The target is an ABM domain-containing protein from Gammaproteobacteria.

Target sequence: MNQTNTVFEILKWKSKSEVSDEQMISAVNVMVADLTTLQGFLNQTLYKDSNGFWVDVYYWETEQNAHDSNGAMADKASFKDLMGLTRA

Starting nanobody, numbered sequentially like the target: QVQLQESGGGLVQAGGSLRLSCAASGRTVSDYTMGWFRKAPGKEREFVAAILAGSGTTYYADSVKGRFAFSRDNAKNTVYLQMNSLKPEDTAVYYCVARYGFFLGIYQPESYDYWGQGTQVTVSS

Folding the sequences together gives this model.
């Protein structure tokens, strides 16, 4: 039983070709500032791997907190702006 | 655990339309970020569309935007991909996918925990 265990999530993406590392880091930091206002958000760490993927690790108190963030962030400018810097 | 079953693929002429369905069992579709990916011969898996858990906000690959529409029917626990103005380049196996947790990496196939078996779409010229 681990409903009280910290949950971490690993998210991965590539930036659009015109987006600098500094732009990506800045956009992530702005979004994280909004995440800090949400129930259960604990921490975040951003990496760039050797293949050029951004790898972002998020820690939440519960899985439900992480899940609920989707609705809370969907309309935030910080989330939309970050999505606009990423590519399929 | 959620289980996903795609249907609705087939052979269609360029300019035609198809609607793909993805029926979910075990869990409610609105609790998941749902997506469609496609795999064509000689190409890597490609993001097609996503619909966010809860809010239902949709995202589309540039190559399909304006032609494809992703929707969710919670009463039937099913999501749909309406594909219009089909082109030969849309030929692929289409996969329905799902993820429960916080979601930012919607474009990467590795972000999704649950995958259907795939349905073939073939668009003839």
């Amino acid at each position: 039983m681990n409903q009280t265990n910290t949950v971490f999530e690993i998210l991965k993406w590539k930036s659009k070709s015109e987006v600098s590392d500094e732009q990506m880091i800045s956009a992530v930091n702005v979004m994280v500032a909004d995440l800090t206002t949400l129930q259960g958000f604990l921490n975040q760490t951003l990496y760039k791997d050797s293949n050029g993927f951004w790898v972002d690790v998020y820690y939440w108190e519960t899985e439900q907190n992480a899940h609920d963030s989707n609705g809370a962030m969907a309309d935030k400018a910080s989330f939309k702006d970050l999505m606009g810097l990423t590519r399929a | 655990q959620v289980q996903l079953q795609e249907s609705g693929g087939g052979l269609v002429q360029a300019g035609g339309s198809l609607r793909l369905s993805c029926a979910a069992s075990g869990r409610t579709v609105s609790d998941y970020t749902m997506g469609w990916f496609r795999k064509a011969p000689g190409k890597e898996r490609e993001f097609v569309a996503a619909i966010l858990a809860g809010s239902g906000t949709t995202y589309y690959a540039d190559s399909v935007k304006g032609r494809f529409a992703f929707s969710r029917d919670n009463a039937k626990n099913t999501v749909y991909l309406q594909m219009n103005s089909l082109k030969p380049e849309d030929t692929a196996v289409y996969y329905c996918v799902a993820r429960y947790g916080f979601f930012l990496g919607i474009y990467q196939p590795e972000s999704y925990d649950y995958w259907g078996q795939g349905t073939q779409v073939t668009v003839s010229s």

All structures and binding effects described here are inferred by computation, not observed in experiments.

The first trial makes p.Tyr59Val + p.Leu104Ile, and predicted affinity declines relative to the starting design, which remains the baseline. In the binder's CDR2, Tyr59 rests against target Met83, whereas valine finds no lasting partner. In CDR3, Ile104 keeps leucine's hydrophobic contacts with target Leu11, Trp13, Met31, Phe79 and Leu82 but also lets go of Met83. Poorer coverage of that methionine may be the cost, though neither edit can be blamed individually.

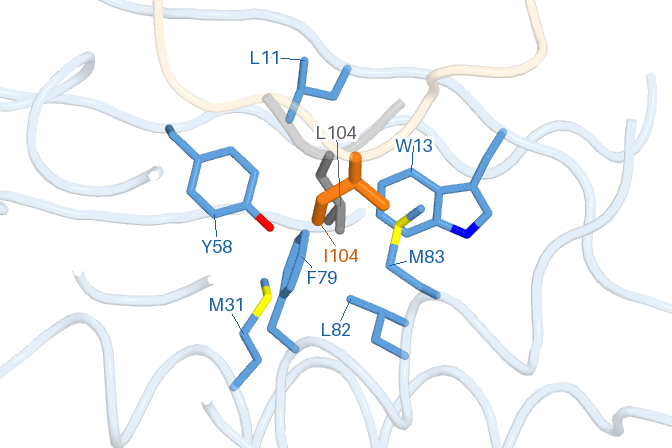
The p.Leu104Ile edit near target Trp13, Phe79 and Met83, with the old side chain gray, the new one orange and target residues blue. These views use one predicted model apiece and draw its polar contacts as dashes; the description keeps to bonds found in a majority of the models.

After p.Tyr107Phe + p.Ser111Asn, both in CDR3, modelled binding improves. Phe107 lies against target Met83, Thr86, Arg87 and Ala88 just as tyrosine does, so the hydroxyl appears dispensable. Where Ser111 only grazes target Lys12, the longer asparagine hydrogen-bonds to its backbone and packs against both it and Leu11. Binder Gln108 also gains a hydrogen bond to the target's Arg87 backbone. Both edits enter the baseline.

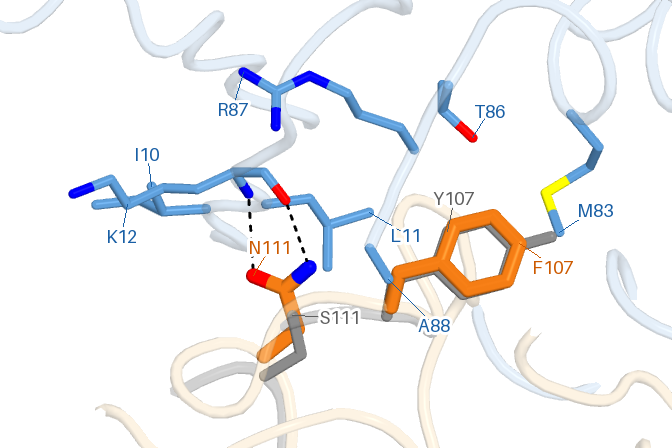
The p.Tyr107Phe + p.Ser111Asn edits with target Leu11, Lys12, Met83 and Thr86 to Ala88.

The edit p.Ile106Val is likely a wash for predicted affinity. Valine, one carbon smaller, preserves this CDR3 residue's contact with target Met83, suggesting that either branched hydrophobic side chain serves. Binder Gln108 loses its bond to the target's Arg87 backbone without evident cost. The baseline keeps isoleucine.

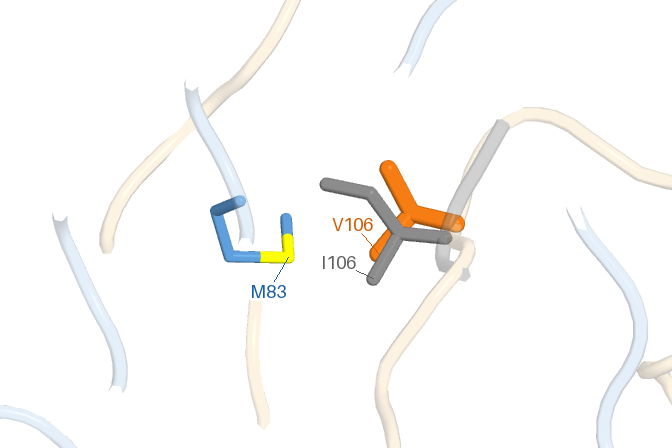
The p.Ile106Val edit beside target Met83.

For p.Gln108Ser + p.Asn111Ser, the expected effect on affinity is detrimental. In CDR3, Gln108 reaches target Lys12, Trp13 and the Arg87 backbone; serine retains only Lys12, adding a hydrogen bond to its backbone. Ser111, meanwhile, gives up asparagine's bond to that backbone and only brushes target Leu11 and Lys12. The shorter polar side chains seem to cover too little of this strand, and the pair is dropped.

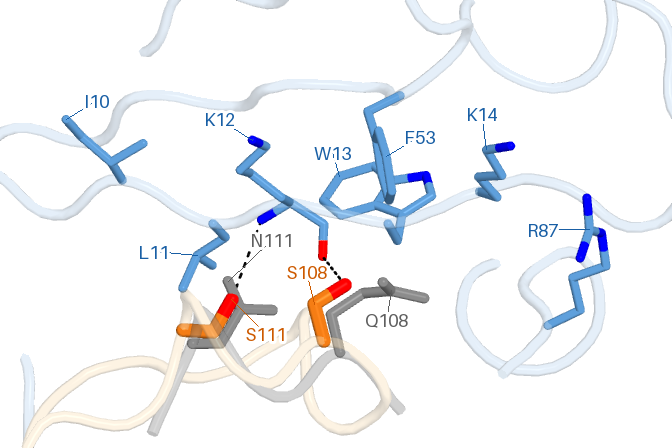
The p.Gln108Ser + p.Asn111Ser edits with target Leu11, Lys12, Trp13 and Arg87.

In silico, the p.Phe103Tyr variant's affinity falls below the baseline's. Phe103, in CDR3, hydrogen-bonds through its backbone to target Asn70. Tyrosine loses that bond and leans on target Leu11 instead, while binder Phe102 loses its backbone bond to target Glu9. Accommodating the added hydroxyl may shift the loop away from these polar anchors. The edit is discarded.

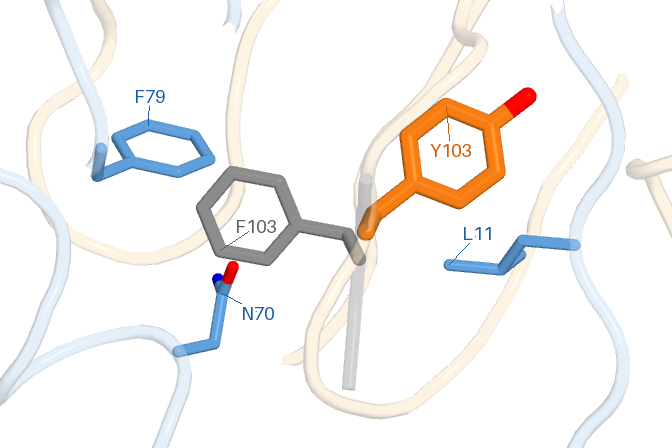
The p.Phe103Tyr edit with target Leu11, Asn70 and Phe79.

Predicted binding deteriorates sharply after p.Arg99Ser + p.Gly105Asp, both in CDR3. In the baseline, Arg99 forms a salt bridge with target Glu9 and touches Leu11, while Gly105 skims target Lys12, Trp13 and Met83. The variant cannot be placed reliably on the target, so there are no new contacts to read. Losing the charge pair and crowding the glycine's site are both plausible causes. Neither edit is kept.

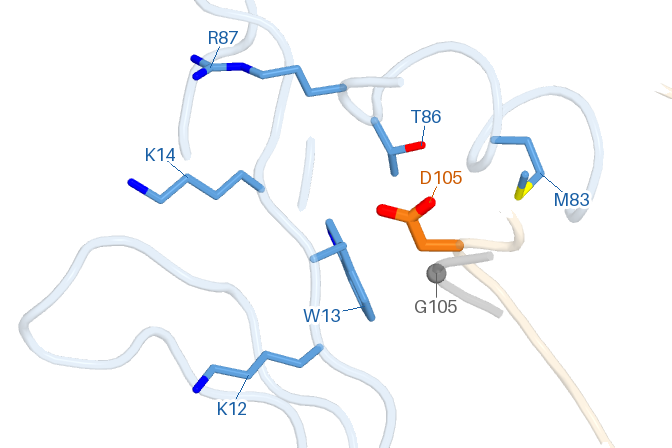
The p.Gly105Asp edit with target Lys12, Trp13, Met83 and Arg87.

On its own, p.Arg99Leu is a predicted setback. Leucine has neither the charge nor the reach to pair with target Glu9, and it makes no stable contact in place of arginine's. Binder Phe102 also loses its backbone hydrogen bond to the backbone of target Ala66. The salt bridge probably helps position the loop as well as attracting the target, and Arg99 stays.

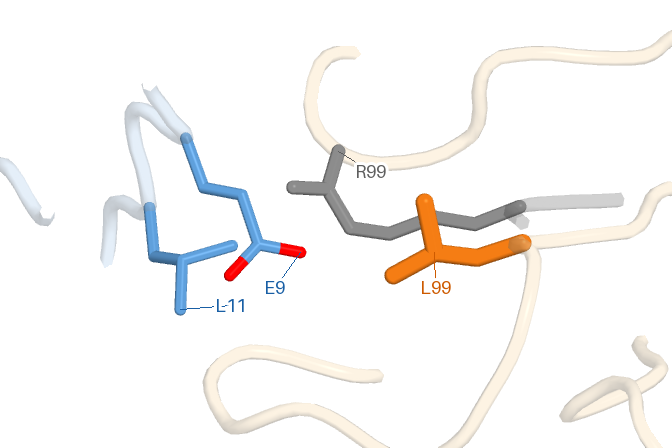
The p.Arg99Leu edit near target Glu9 and Leu11.

The computed effect of p.Tyr100Lys on affinity is unfavorable. This CDR3 tyrosine lays its ring against Glu63 and His67 on a target helix. Lysine might seem a match for the glutamate, yet it only grazes target His67 and Asn70. Backbone hydrogen bonds from binder Asp31 to target His67 and from binder Gly101 to target Asn70 also disappear. A broad ring apparently suits this surface better than a flexible cation, so tyrosine remains.

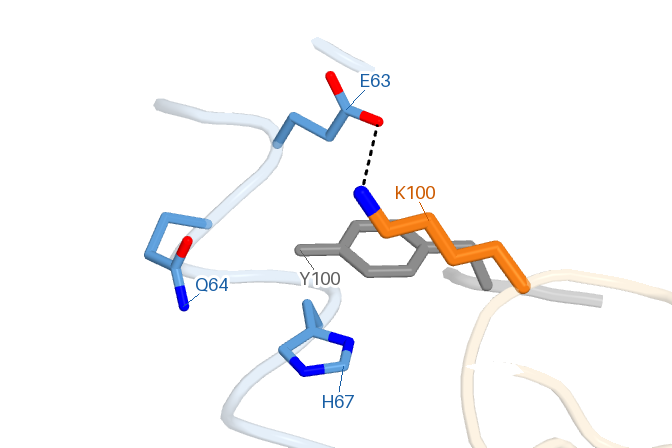
The p.Tyr100Lys edit with target Glu63, Gln64 and His67.

With p.Ala53Met, modelled affinity declines relative to the baseline. Ala53, in CDR2, sits at the fringe of the interface near target Asn70, and the longer methionine finds nothing to hold. Binder Phe102 shifts, trading its contacts with target Glu9, Leu11 and Tyr58 for Asn70 and Phe79. The added bulk may disturb CDR3 indirectly, and it is not carried forward.

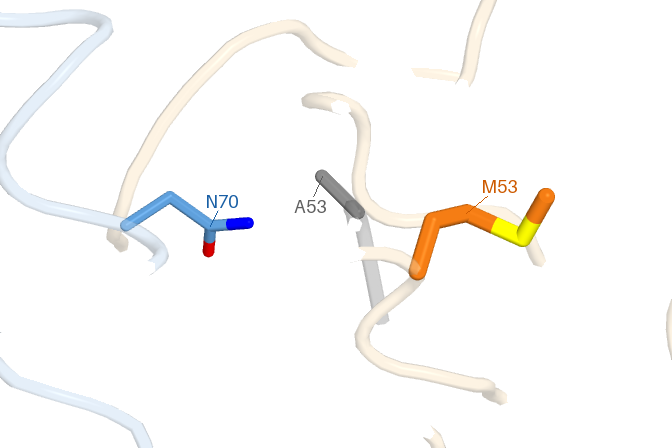
The p.Ala53Met edit near target Asn70.

Binding after p.Gly105Trp + p.Phe107Ile is predicted to deteriorate greatly. Tryptophan puts the largest side chain where glycine lies close to target Lys12, Trp13 and Met83, and isoleucine removes the ring that spans target Met83 and Thr86 to Ala88. No trustworthy complex emerges. Another replacement of Gly105 casts suspicion on that position, but the two edits cannot be separated here, and both are dropped.

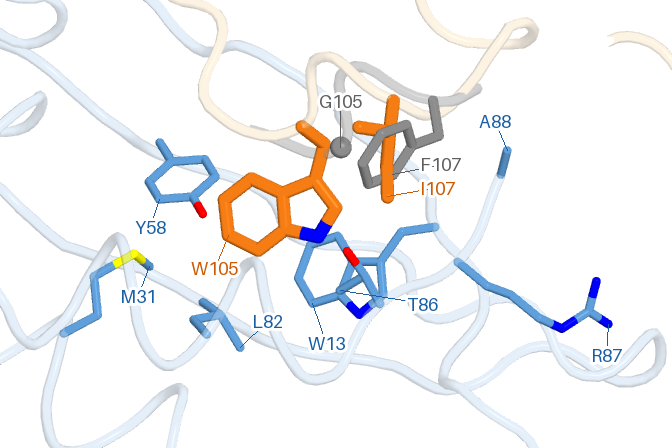
The p.Gly105Trp + p.Phe107Ile edits with target Trp13, Leu82, Thr86 and Arg87.

The edit p.Asn111Ala is likely a setback for computed affinity. Alanine cannot make asparagine's side-chain hydrogen bond to the target's Lys12 backbone, and it loses the packing on Leu11 and Lys12 too. Binder Gln108 also comes away from target Trp13 and Arg87. This single edit supports a real contribution from Asn111, which stays in the baseline.

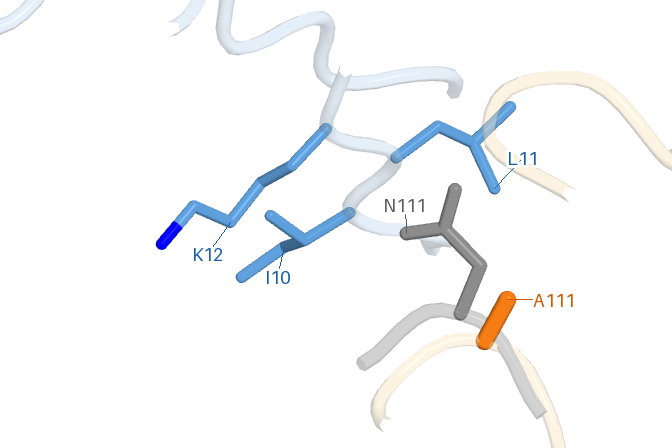
The p.Asn111Ala edit with target Ile10, Leu11 and Lys12.

For p.Asn111Gly, the expected effect on affinity is strongly detrimental. The same contacts with target Leu11 and Lys12 vanish, and now binder Phe102 loses its backbone hydrogen bonds to target Glu9 and Ala66 as well. Glycine's flexibility may loosen CDR3 on top of removing the amide, which would explain a larger penalty than alanine's. Asparagine is retained.

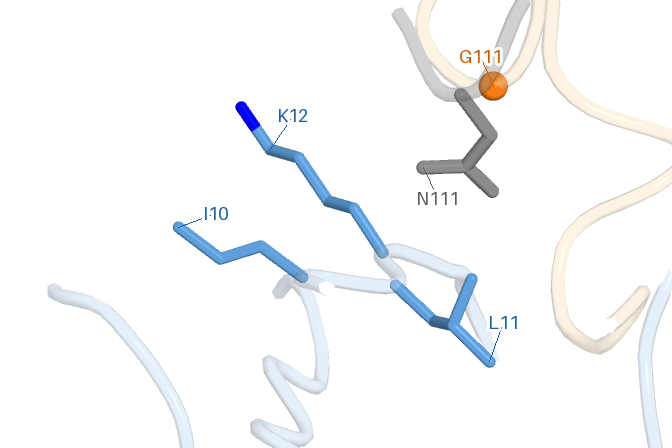
The p.Asn111Gly edit with target Ile10, Leu11 and Lys12.

In silico, the p.Gly105Asn variant's affinity drops far below the baseline's. Glycine's light contact with target Lys12, Trp13 and Met83 gives way to no dependable binding arrangement at all. This time the position is changed alone, and the result matches the variants carrying aspartate or tryptophan there. The loop probably needs either glycine's lack of bulk or the backbone angles it permits, so Gly105 stays.

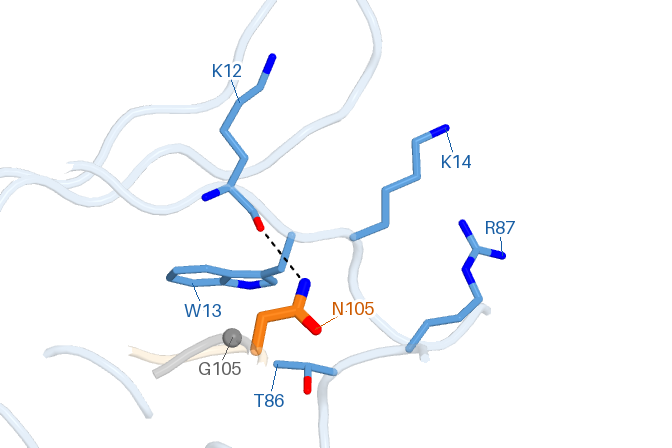
The p.Gly105Asn edit with target Lys12, Trp13, Thr86 and Arg87.

Modelled binding remains comparable after p.Gly101Arg. This CDR3 glycine hydrogen-bonds through its backbone to target Asn70. Arginine gives up that bond but forms salt bridges with target Glu9 and Glu63 and packs against Val7 and Ala66. The gains may be offset by the lost bond and by the cost of desolvating and ordering a long, charged side chain. The baseline is unchanged.

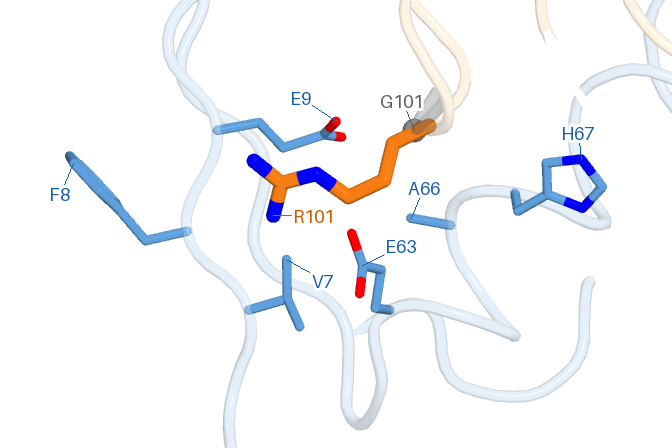
The p.Gly101Arg edit with target Val7, Glu9, Glu63 and Ala66.

The edit p.Phe103Leu is a predicted improvement. Unlike tyrosine, leucine preserves the backbone hydrogen bond to target Asn70, and neighboring binder Phe102 gains contact with target Phe79. Binder Arg99 leaves target Leu11, however, and binder Gln108 loses its bond to target Arg87. The contacts do not fully explain the gain, although a smaller nonpolar side chain may let the loop settle better. Leu103 joins the baseline.

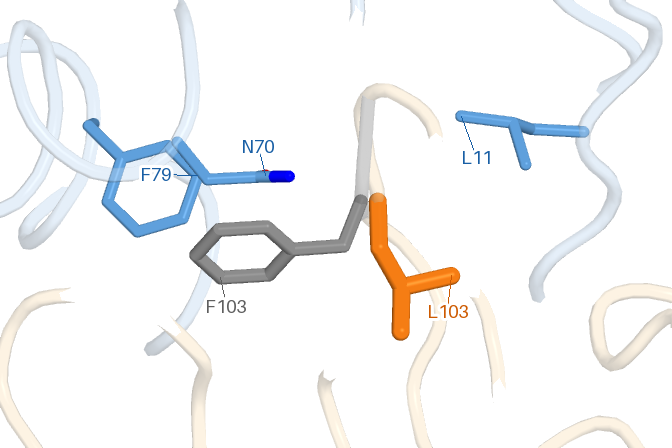
The p.Phe103Leu edit with target Leu11, Asn70 and Phe79.

The computed effect of p.Gly101Pro on affinity is severely detrimental. Proline touches target Glu9 but loses glycine's backbone bond to Asn70. On either side, binder Tyr100 loses hydrogen bonds to target Gln64 and His67, and binder Phe102 loses its bond to target Ala66. Since arginine is tolerated here, the likely problem is proline's rigid backbone and missing amide hydrogen rather than its size. Glycine stays.

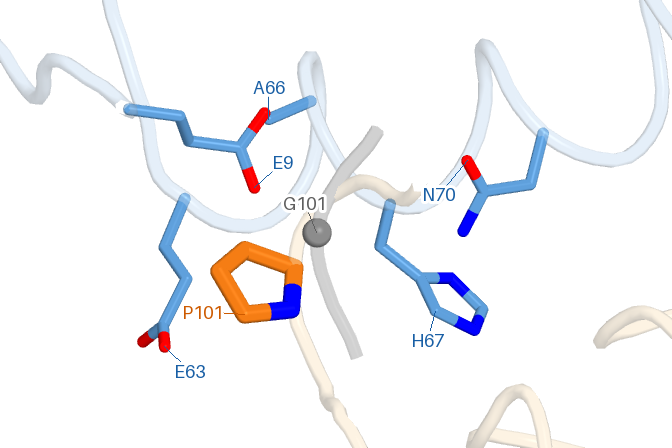
The p.Gly101Pro edit with target Glu9, Ala66, His67 and Asn70.

With p.Gln108Thr, predicted affinity falls steeply from the baseline. Glutamine packs against target Lys12 and Trp13. Threonine, like serine earlier, bonds to the Lys12 backbone but no longer reaches Trp13. Farther away, binder Tyr100 loses its backbone bond to target His67, and binder Phe102 leaves target Phe79. Reaching the tryptophan may matter more than the new hydrogen bond, and Gln108 is kept.

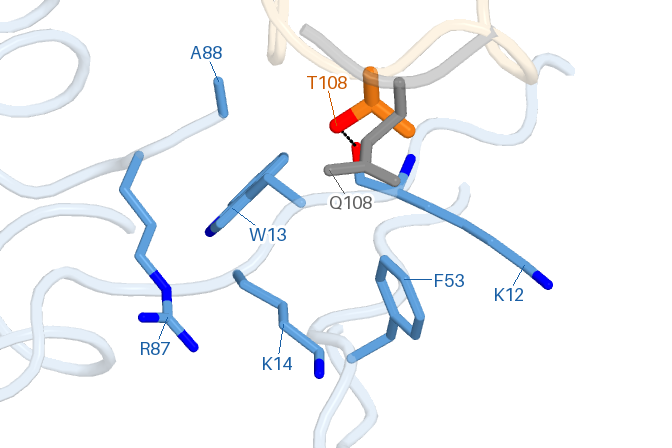
The p.Gln108Thr edit with target Lys12, Trp13 and Arg87.

After p.Leu104Phe, modelled binding improves. In the baseline, Leu104 meets target Trp13, Phe79, Leu82 and Met83. Phenylalanine keeps all of these and extends to target Leu11, Met31 and Thr86. Binder Phe102 loses its backbone bond to target Ala66 while gaining contact with Ser69. The larger ring seems to fill this hydrophobic hollow between the target's strand and helices more completely, and it enters the baseline.

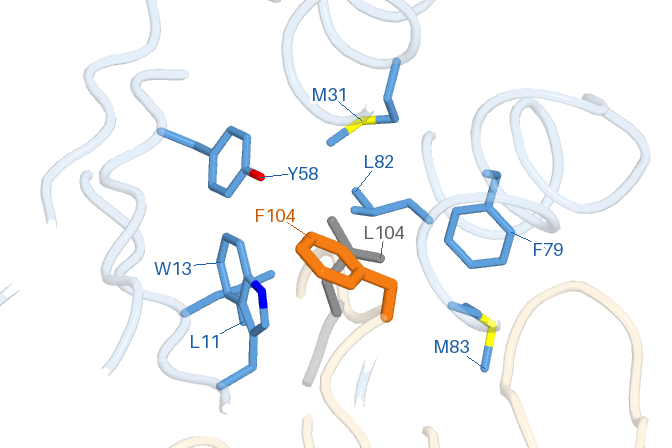
The p.Leu104Phe edit with target Leu11, Trp13, Met31, Phe79, Leu82 and Met83.

The best design overall carries p.Phe103Leu + p.Leu104Phe + p.Tyr107Phe + p.Ser111Asn. It is predicted to bind far better than the starting nanobody, with a confidently modelled interface.

Final sequence: QVQLQESGGGLVQAGGSLRLSCAASGRTVSDYTMGWFRKAPGKEREFVAAILAGSGTTYYADSVKGRFAFSRDNAKNTVYLQMNSLKPEDTAVYYCVARYGFLFGIFQPENYDYWGQGTQVTVSS

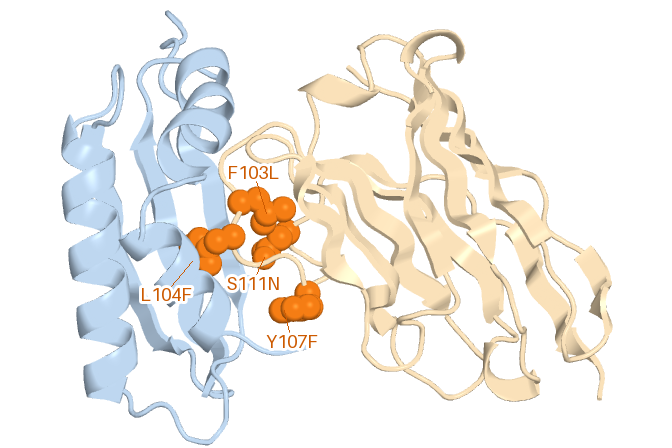
The whole final complex, with the target pale blue, the binder pale orange and side chains that differ from the start as orange spheres.

Against this target, the predictions favor a CDR3 with an aromatic core and well-placed polar anchors. Binder Phe102, never edited, and Phe104 cover the hydrophobic surface around target Leu11, Trp13, Met31, Tyr58, Trp60 and Phe79. Between them, leucine suits position 103 better than either ring tried. Binder Tyr59 and isoleucine or valine at 106 cover target Met83, while Phe107 lies along target Thr86 to Ala88.

Around that core, the models favor binder Arg99 for its salt bridge to target Glu9, Tyr100 for its ring against target Glu63 and His67, Gln108 for its reach to target Trp13, and Asn111 for its hydrogen bond to the target's Lys12 backbone. Above all, they favor keeping glycine at binder position 105, and they disfavor proline at 101, methionine at 53 and shorter side chains at 108 or 111. A new salt bridge or hydrogen bond does not guarantee a predicted gain when existing contacts are lost to make it.